The target is a TIGR02453 family protein from an unclassified Mesorhizobium.

Target sequence: MEQGVFFVYIGLDRCFAGVAWWQPGPELLRAMRKAIATKPAEFRGLTGTLKKAGLELDTEGCMKRAPRGFEQVTETDLAQAVRNRHFAVRHTIDPAGIHTSALVDELVDFTLRAKPLLDWGRAIQGKVSAS

Starting binder: QDRALIIFVPPEPSDDEEEIVEQFELVQALIDRYEAKGFRVIVAFTKNPDVSGEDFARRAREAQ

The predicted pose of the binder on its target:
């Protein structure tokens, strides 16, 4: 069973946190793309919520062209989203000069504000499993 | 159960000792905080400062 993950990366010059559906399998990925294409208002509700929390979906490693079956998706935000191969948000913090407890609070709180992305993917995954 | 993956770049021996201690304290505090919220915590180390999405996915699968 594929699962979304909360993650924290602790480097020497930066820390980041977020939520990811990393490399979902082909069935789940197709279902996510179908949800974007056929229920754009729900997807835009998700991305709007994330943006208010300072989060944007990662586009690294996306397809250069529309996936097969999604060529009709032409609005800029939706066309990008269906080309994504994973669905992840990150927030980067420079840890220099920040007290450890404040950094922990910021990382955990920011990750938890990204929970709607986890919930979005779980809802889609539940429908795939039910079929 | 929700999972929290903590990936840590260990400091080099030439780094300031106080910063090294602070980094380990940060990792421990994150473990404690996520466990208190009911997450299953997975801690992983990497020498690569540019952690890829593939590394995240692999480590998440290994924790199952």
């Amino acid at each position: 069973m594929e699962q979304g993950v909360f993650f924290v990366y602790i480097g020497l010059d930066r820390c980041f946190a977020g939520v990811a559906w990393w490399q979902p399998g082909p069935e789940l990925l197709r279902a996510m793309r179908k949800a974007i294409a056929t229920k754009p208002a729900e997807f835009r509700g998700l991305t709007g919520t994330l943006k208010k929390a300072g989060l944007e979906l990662d586009t690294e490693g996306c397809m250069k062209r529309a996936p097969r079956g999604f060529e009709q998706v032409t609005e800029t935000d939706l066309a990008q989203a269906v080309r994504n191969r994973h669905f992840a948000v990150r927030h980067t913090i420079d840890p220099a000069g920040i007290h450890t407890s404040a950094l922990v609070d910021e990382l955990v709180d920011f990750t938890l504000r990204a929970k709607p992305l986890l919930d979005w993917g779980r809802a889609i995954q539940g429908k795939v499993s039910a079929s | 159960q929700d999972r929290a993956l903590i990936i840590f770049v260990p400091p080099e021996p030439s780094d300031d000792e106080e910063e090294i201690v602070e980094q380990f304290e940060l990792v421990q505090a994150l473990i404690d905080r996520y466990e208190a919220k009911g997450f299953r915590v997975i801690v992983a180390f990497t020498k690569n400062p540019d952690v890829s999405g593939e590394d995240f996915a692999r480590r998440a699968r290994e924790a199952q």

All structures and binding effects described here come from prediction, and none has been measured.

## Step 1: Strand and first helix

I7V/E22R gives a better predicted binder and becomes the running best. Val7, in the binder's first strand, keeps isoleucine's backbone hydrogen bonds to target Val8 and Ile10 and its contact with Tyr9. Arg22, like the glutamate before it, only grazes target Thr100. New contacts arise elsewhere, from binder Phe56 to target Tyr9 and binder Arg61 to target Gln23, but neither replacement can be singled out.

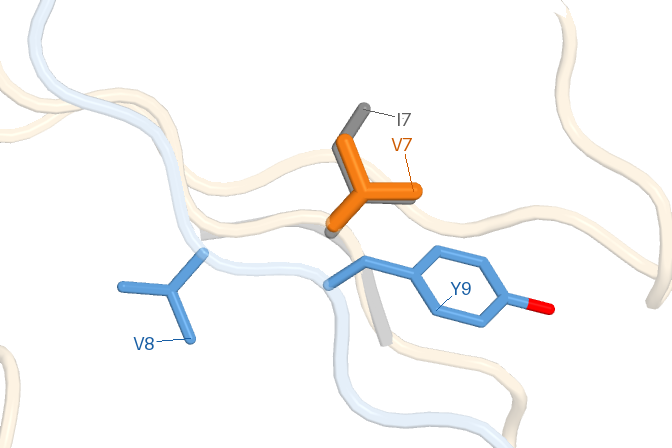
I7V beside target Val8 and Tyr9, with the old side chain gray, the new one orange and target residues blue. Only one of the repeated predictions is pictured each time, with dashes for its possible hydrogen bonds; a bond that most other predictions lack is treated as absent in the text.

## Step 2: Charged positions

D2H/R22L/R33Q/E54R is predicted to bind far worse, with no reliable placement on the target. Binder Asp2 and Arg33 had formed salt bridges with target Arg122 and Asp105, while positions 22 and 54 were peripheral. Losing those charge pairs may contribute.

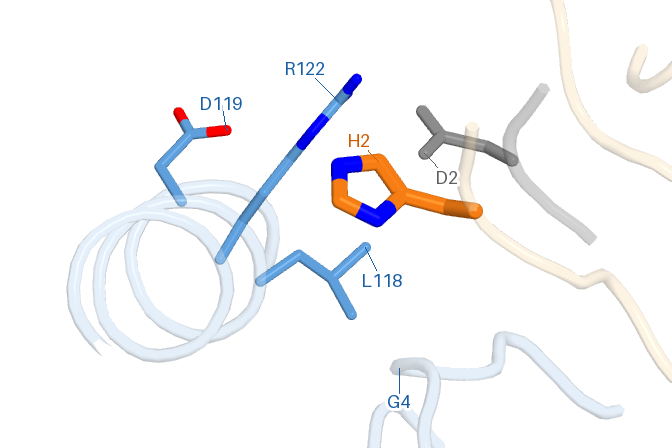
D2H near target Leu118, Asp119 and Arg122.

## Step 3: Trading contacts

With D2Y/L5I/R33A/F56V, predicted binding is essentially unchanged, and the running best stands. Tyr2 lies against target Lys115, Leu118 and Arg122 and hydrogen-bonds to Asp119, while Ile5 adds contact with target Val5 and Phe7. Ala33 gives up the salt bridge, and Val56 retains only Phe7 from a cluster of target aromatics. Gains may offset losses, and the salt bridges removed in step 2 appear dispensable in this setting.

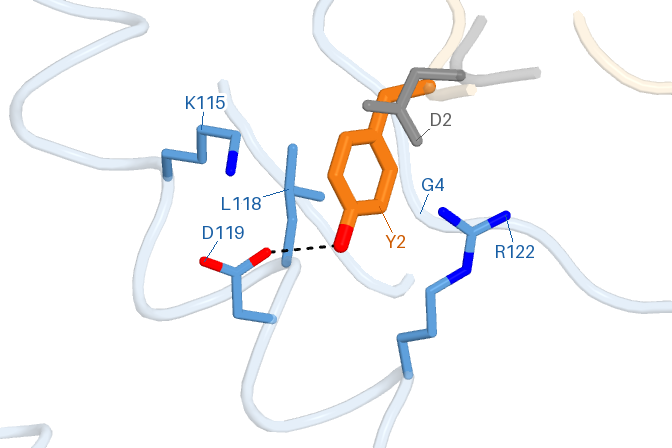
D2Y near target Lys115, Leu118, Asp119 and Arg122.

## Step 4: Proline in a loop

V51P improves predicted binding and is carried forward. Proline rests against target Tyr9 as valine did, and nearby binder Asn48 gains a backbone hydrogen bond to that tyrosine, although binder Val7 loses its side-chain contact there. Proline restricts backbone motion, so it may hold the loop in a suitable shape.

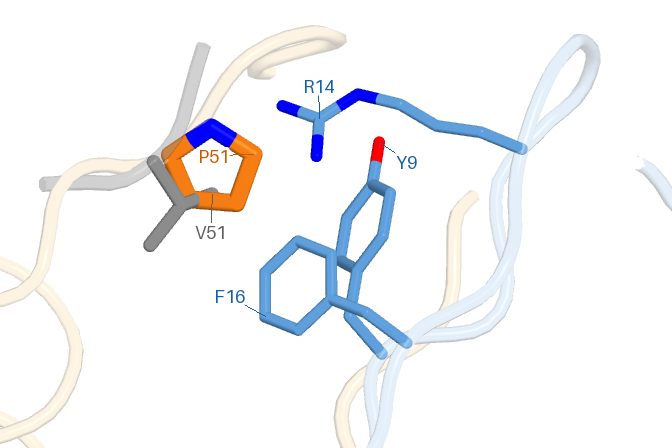
V51P with target Tyr9, Arg14 and Phe16.

## Step 5: Strand and loop

The predicted effect of A4L/P49D is positive, and both replacements join the running best. Binder Ala4 hardly reached target Phe6, whereas the longer, nonpolar Leu4 meets both Phe6 and Phe7. In the loop, Asp49 keeps proline's backbone hydrogen bond to target Tyr9 and adds one to Arg14. Either change could account for the gain.

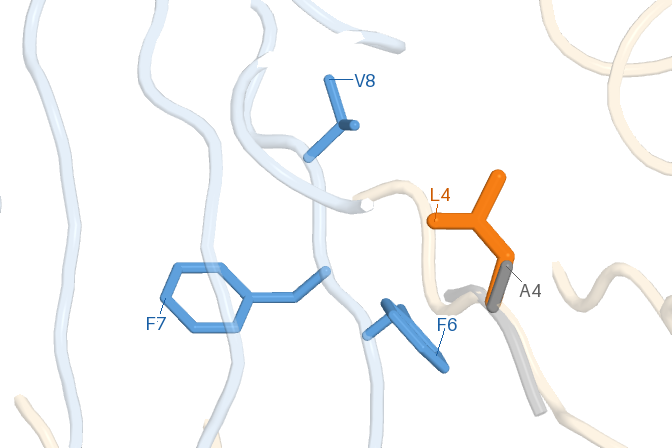
A4L beside target Phe6, Phe7 and Val8.

## Step 6: The hydrophobic face

F8H/L30K/Y34H/F39L is expected to be a much weaker binder, and no dependable complex emerges. Binder Phe8 and Leu30 had covered target Ile10, with Leu30 also reaching Val104 and Leu107. Binder Tyr34 met target Val108 and Thr111, and binder Phe39 met target Phe6. Smaller, more polar or charged side chains probably suit this largely nonpolar surface poorly.

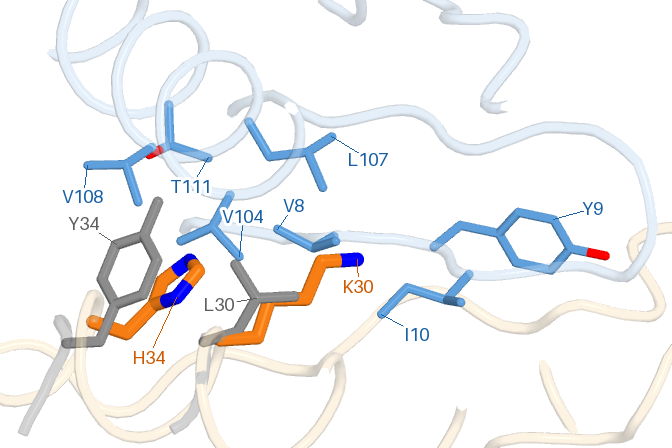
L30K and Y34H, overlaid on the earlier design's pose, near target Ile10, Val104, Leu107, Val108 and Thr111.

## Step 7: Both helices and their loops

P10M/R33L/N48T/F56H sharply reduces predicted binding and leaves the binding mode uncertain. Binder Pro10 had no consistent partner, but Arg33 paired with target Asp105, Asn48 bonded to target Tyr9, and Phe56 sat among target Tyr9, Phe16 and Trp22. Positions 33 and 56 tolerated other residues in step 3, so histidine's polarity or altered loop shapes are possible explanations.

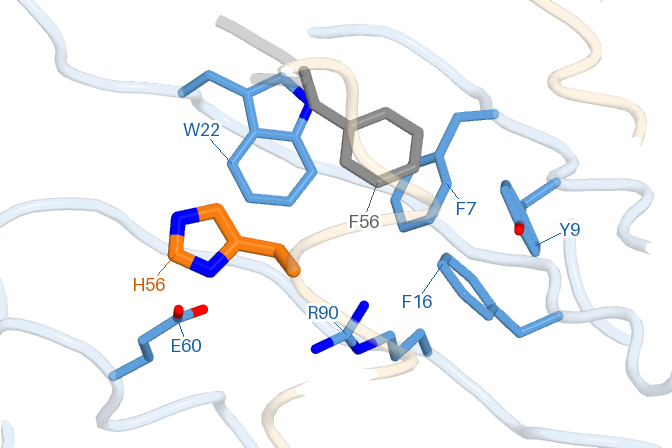
F56H, overlaid on the earlier design's pose, among target Phe7, Tyr9, Phe16 and Trp22.

## Step 8: Second helix

A57L yields a poorer predicted binder and is dropped. Alanine touched target Trp22 and Gln23, but leucine keeps only Trp22. Binder Asp49 also loses its hydrogen bond to target Tyr9, and binder Asp50 its salt bridge to target Arg14. The extra bulk may displace the helix and the loop preceding it.

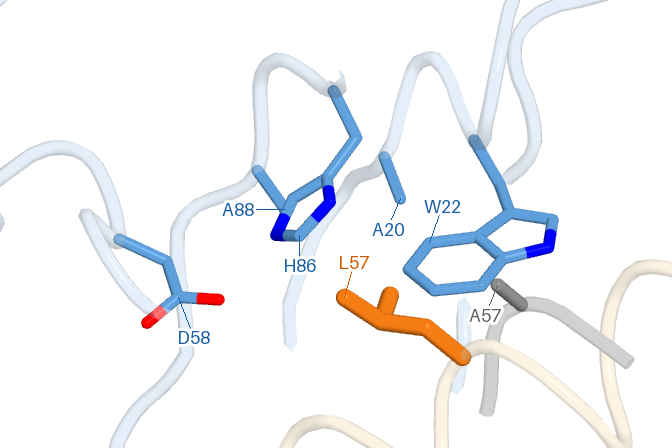
A57L near target Ala20, Trp22 and Ala88, with the old binder overlaid on the new pose.

## Step 9: Beside a target loop

Q23I leaves predicted binding about the same and is not kept. Glutamine only brushed target Gly11 and Leu12, while isoleucine settles against Leu12. This hydrophobic contact may be offset by losses along the binder's strand, including the backbone bond from Arg3 to target Phe6.

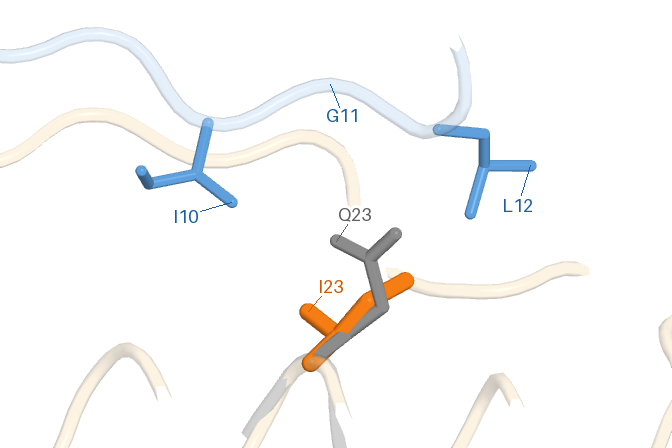
Q23I beside target Ile10, Gly11 and Leu12.

## Step 10: An aromatic pair

F39L alone is predicted to bind far worse, without a trustworthy placement. Binder Phe39, just beyond the first helix, had rested against target Phe6. Leucine is also hydrophobic, so the ring's size and flat shape probably matter. This replacement could by itself explain the result of step 6.

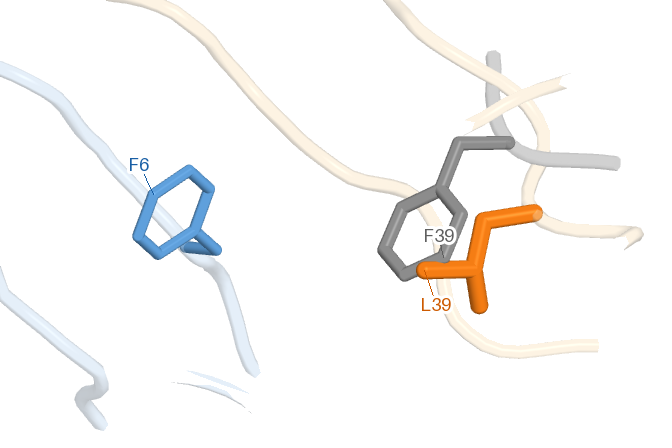
F39L next to target Phe6.

## Step 11: The periphery

For V27A/A29W/N48Y/E54M, the predicted effect is strongly negative, and the complex is poorly defined. Binder Val27, Ala29 and Glu54 had only skimmed target Ile10, Val104 and Gln23, respectively, and Asn48 bonded to target Tyr9 through the backbone. The new rings might crowd the interface, but these contacts identify no cause.

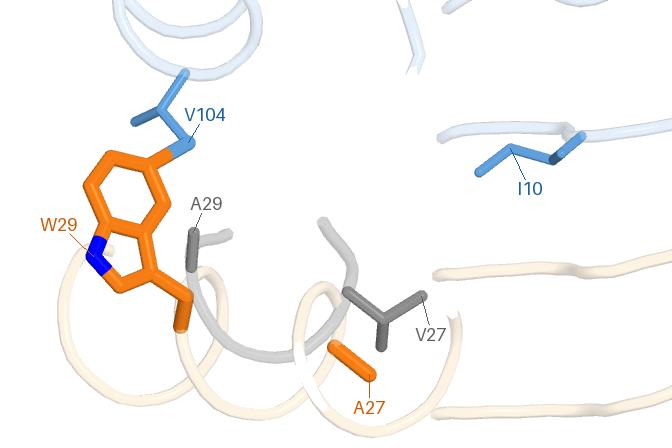
A29W and V27A near target Ile10 and Val104.

## Step 12: Tyrosine on the strand

L4Y makes a far poorer predicted binder, with no convincing docked structure. Binder Leu4 had fitted against target Phe6 and Phe7. Since alanine and leucine are both accommodated, tyrosine's long, rigid, hydroxyl-tipped side chain may be too large for the site.

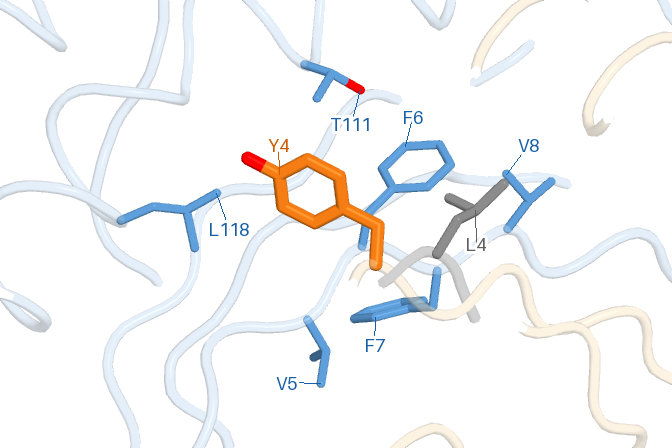
L4Y near target Phe6, Phe7, Val8 and Thr111.

## Step 13: Redistributing charge

L26K/K37E/D50N/D55E is expected to be a stronger binder and becomes the running best. Lys26 keeps leucine's contact with target Leu103 but loses Ile10 and Thr100. Glu37 lies more closely against target Leu112 than lysine did. Asn50 hydrogen-bonds to target Arg14 in place of a salt bridge, and position 55 still has no regular partner. Elsewhere, binder Asp2 gains a salt bridge to target Lys115, and binder Leu4 and Tyr34 reach target Val8. The benefit may come from this overall reseating.

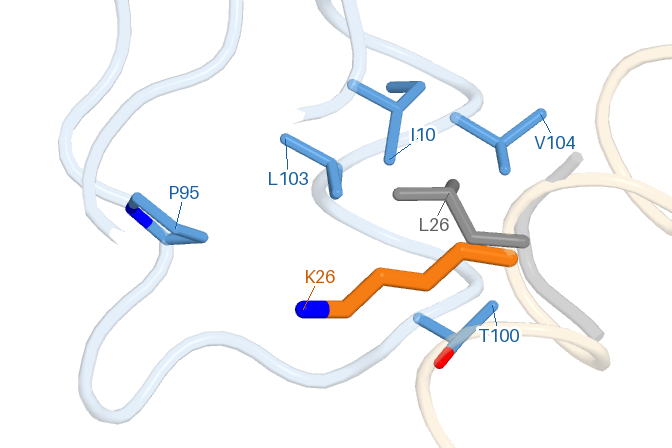
L26K near target Ile10, Thr100 and Leu103.

## Step 14: Introducing asparagines

Predicted binding falls steeply with L4N/A29N, and the binder cannot be placed with confidence. Binder Leu4 had contacted target Phe6 and Val8, while Ala29 lay just within reach of target Thr100 and Val104. A polar amide at the hydrophobic strand site is a plausible cause, though it is not tested alone.

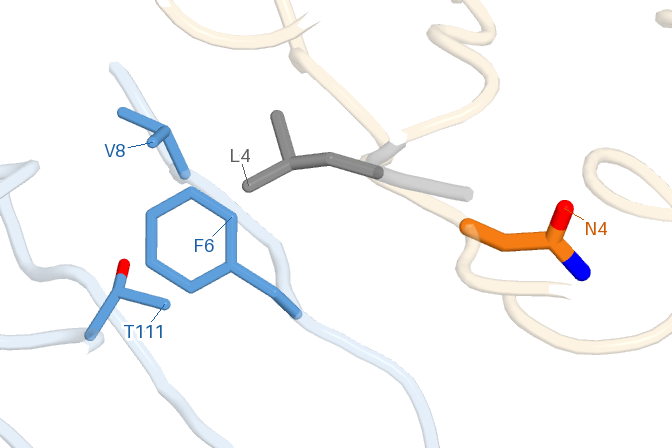
L4N beside target Phe6, Val8 and Thr111.

## Step 15: Shorter side chains

K26S/N50A is predicted to bind much worse. Ser26 loses lysine's contact with target Leu103 and only grazes Ile98, His99 and Val104. Ala50 gives up the hydrogen bond to target Arg14 and instead meets Tyr9 and Phe16. The new contacts apparently do not compensate, but the two effects cannot be separated.

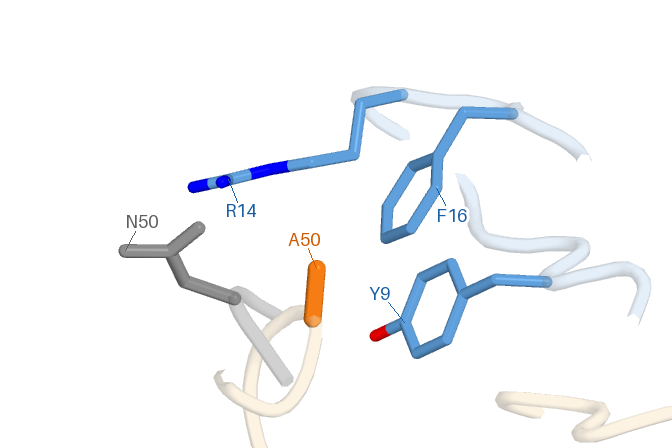
N50A with target Tyr9, Arg14 and Phe16.

## Step 16: Mid-strand

I6Y greatly reduces predicted binding, and no reliable arrangement is found. Binder Ile6 had made only slight contact with target Val8 and Ile10, so lost contacts explain little. A bulky ring here may disturb strand pairing or the binder's own fold.

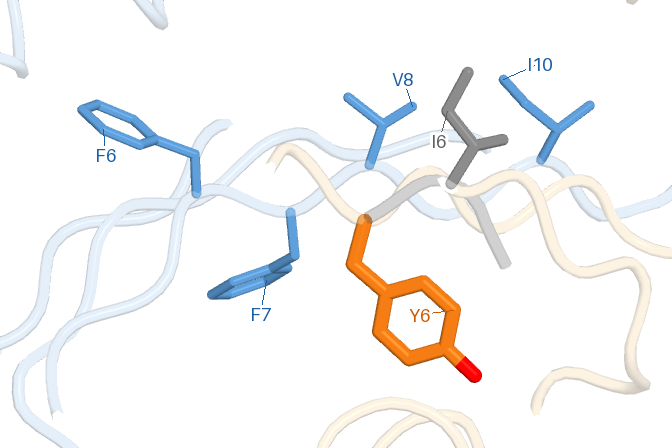
I6Y, overlaid on the earlier design's pose, near target Phe6, Phe7, Val8 and Ile10.

## Step 17: Isoleucine and phenylalanine

Q23I/G53F is a far poorer predicted binder. Ile23 retains contact with target Leu12 and adds His99. Where glycine scarcely met target Trp22, Phe53 reaches Phe7, Trp22, Ala88 and Arg90. However, binder Val7 and Val9 lose contact with target Tyr9 and Gly11. Q23I was neutral on an earlier design, which suggests that the ring wedges the partners apart.

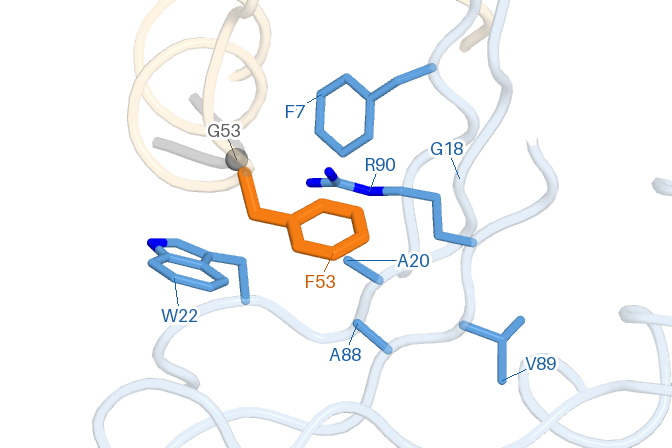
G53F among target Phe7, Trp22, Ala88 and Arg90.

## Step 18: A ring on the strand

The predicted effect of F8L is strongly negative, leaving no credible model of the complex. Binder Phe8 had covered target Ile10. As at position 39, hydrophobicity alone seems insufficient, and the ring may also support the binder's core.

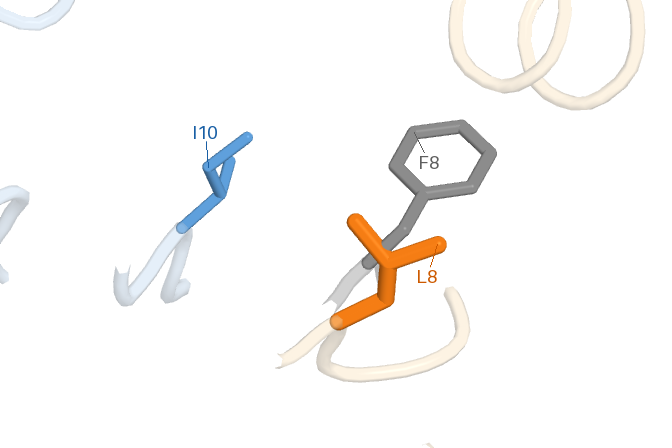
F8L next to target Ile10.

## The resulting design

The overall best is the design from step 13, carrying A4L/I7V/E22R/L26K/K37E/P49D/D50N/V51P/D55E. It is predicted to bind far better than the starting design, with a confidently modelled interface.

Final binder: QDRLLIVFVPPEPSDDEEEIVRQFEKVQALIDRYEAEGFRVIVAFTKNDNPSGEEFARRAREAQ

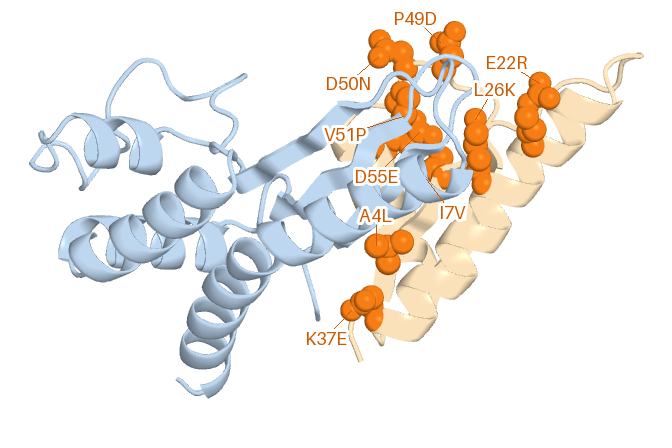
The final complex, with the target pale blue, the binder pale orange and side chains that differ from the start as orange spheres.

## What the target asks of a binder

The predictions favor a binder strand whose residues 5, 7 and 9 pair through the backbone with target Phe6, Val8 and Ile10. Around it, they favor leucine at binder position 4, isoleucine at 6, and phenylalanine at 8 and 39, where even leucine is costly.

In the binder's first helix, Leu30 and Tyr34 cover the largely nonpolar target surface of Ile10, Val104, Leu107, Val108 and Thr111, although neither is varied alone. The favored loop has Pro51 against target Tyr9 and polar Asn50 toward target Arg14. The second helix offers Phe56 to the target's aromatic cluster and stays small at positions 53 and 57, near target Trp22. Salt bridges from binder Asp2 and Arg33 persist but appear replaceable.

The predictions argue against tyrosine at binder positions 4 and 6, added bulk at 57 and probably 53, and, less certainly, polar residues on the hydrophobic face. Extra contacts seem of little use when they disturb the paired strand or the loop.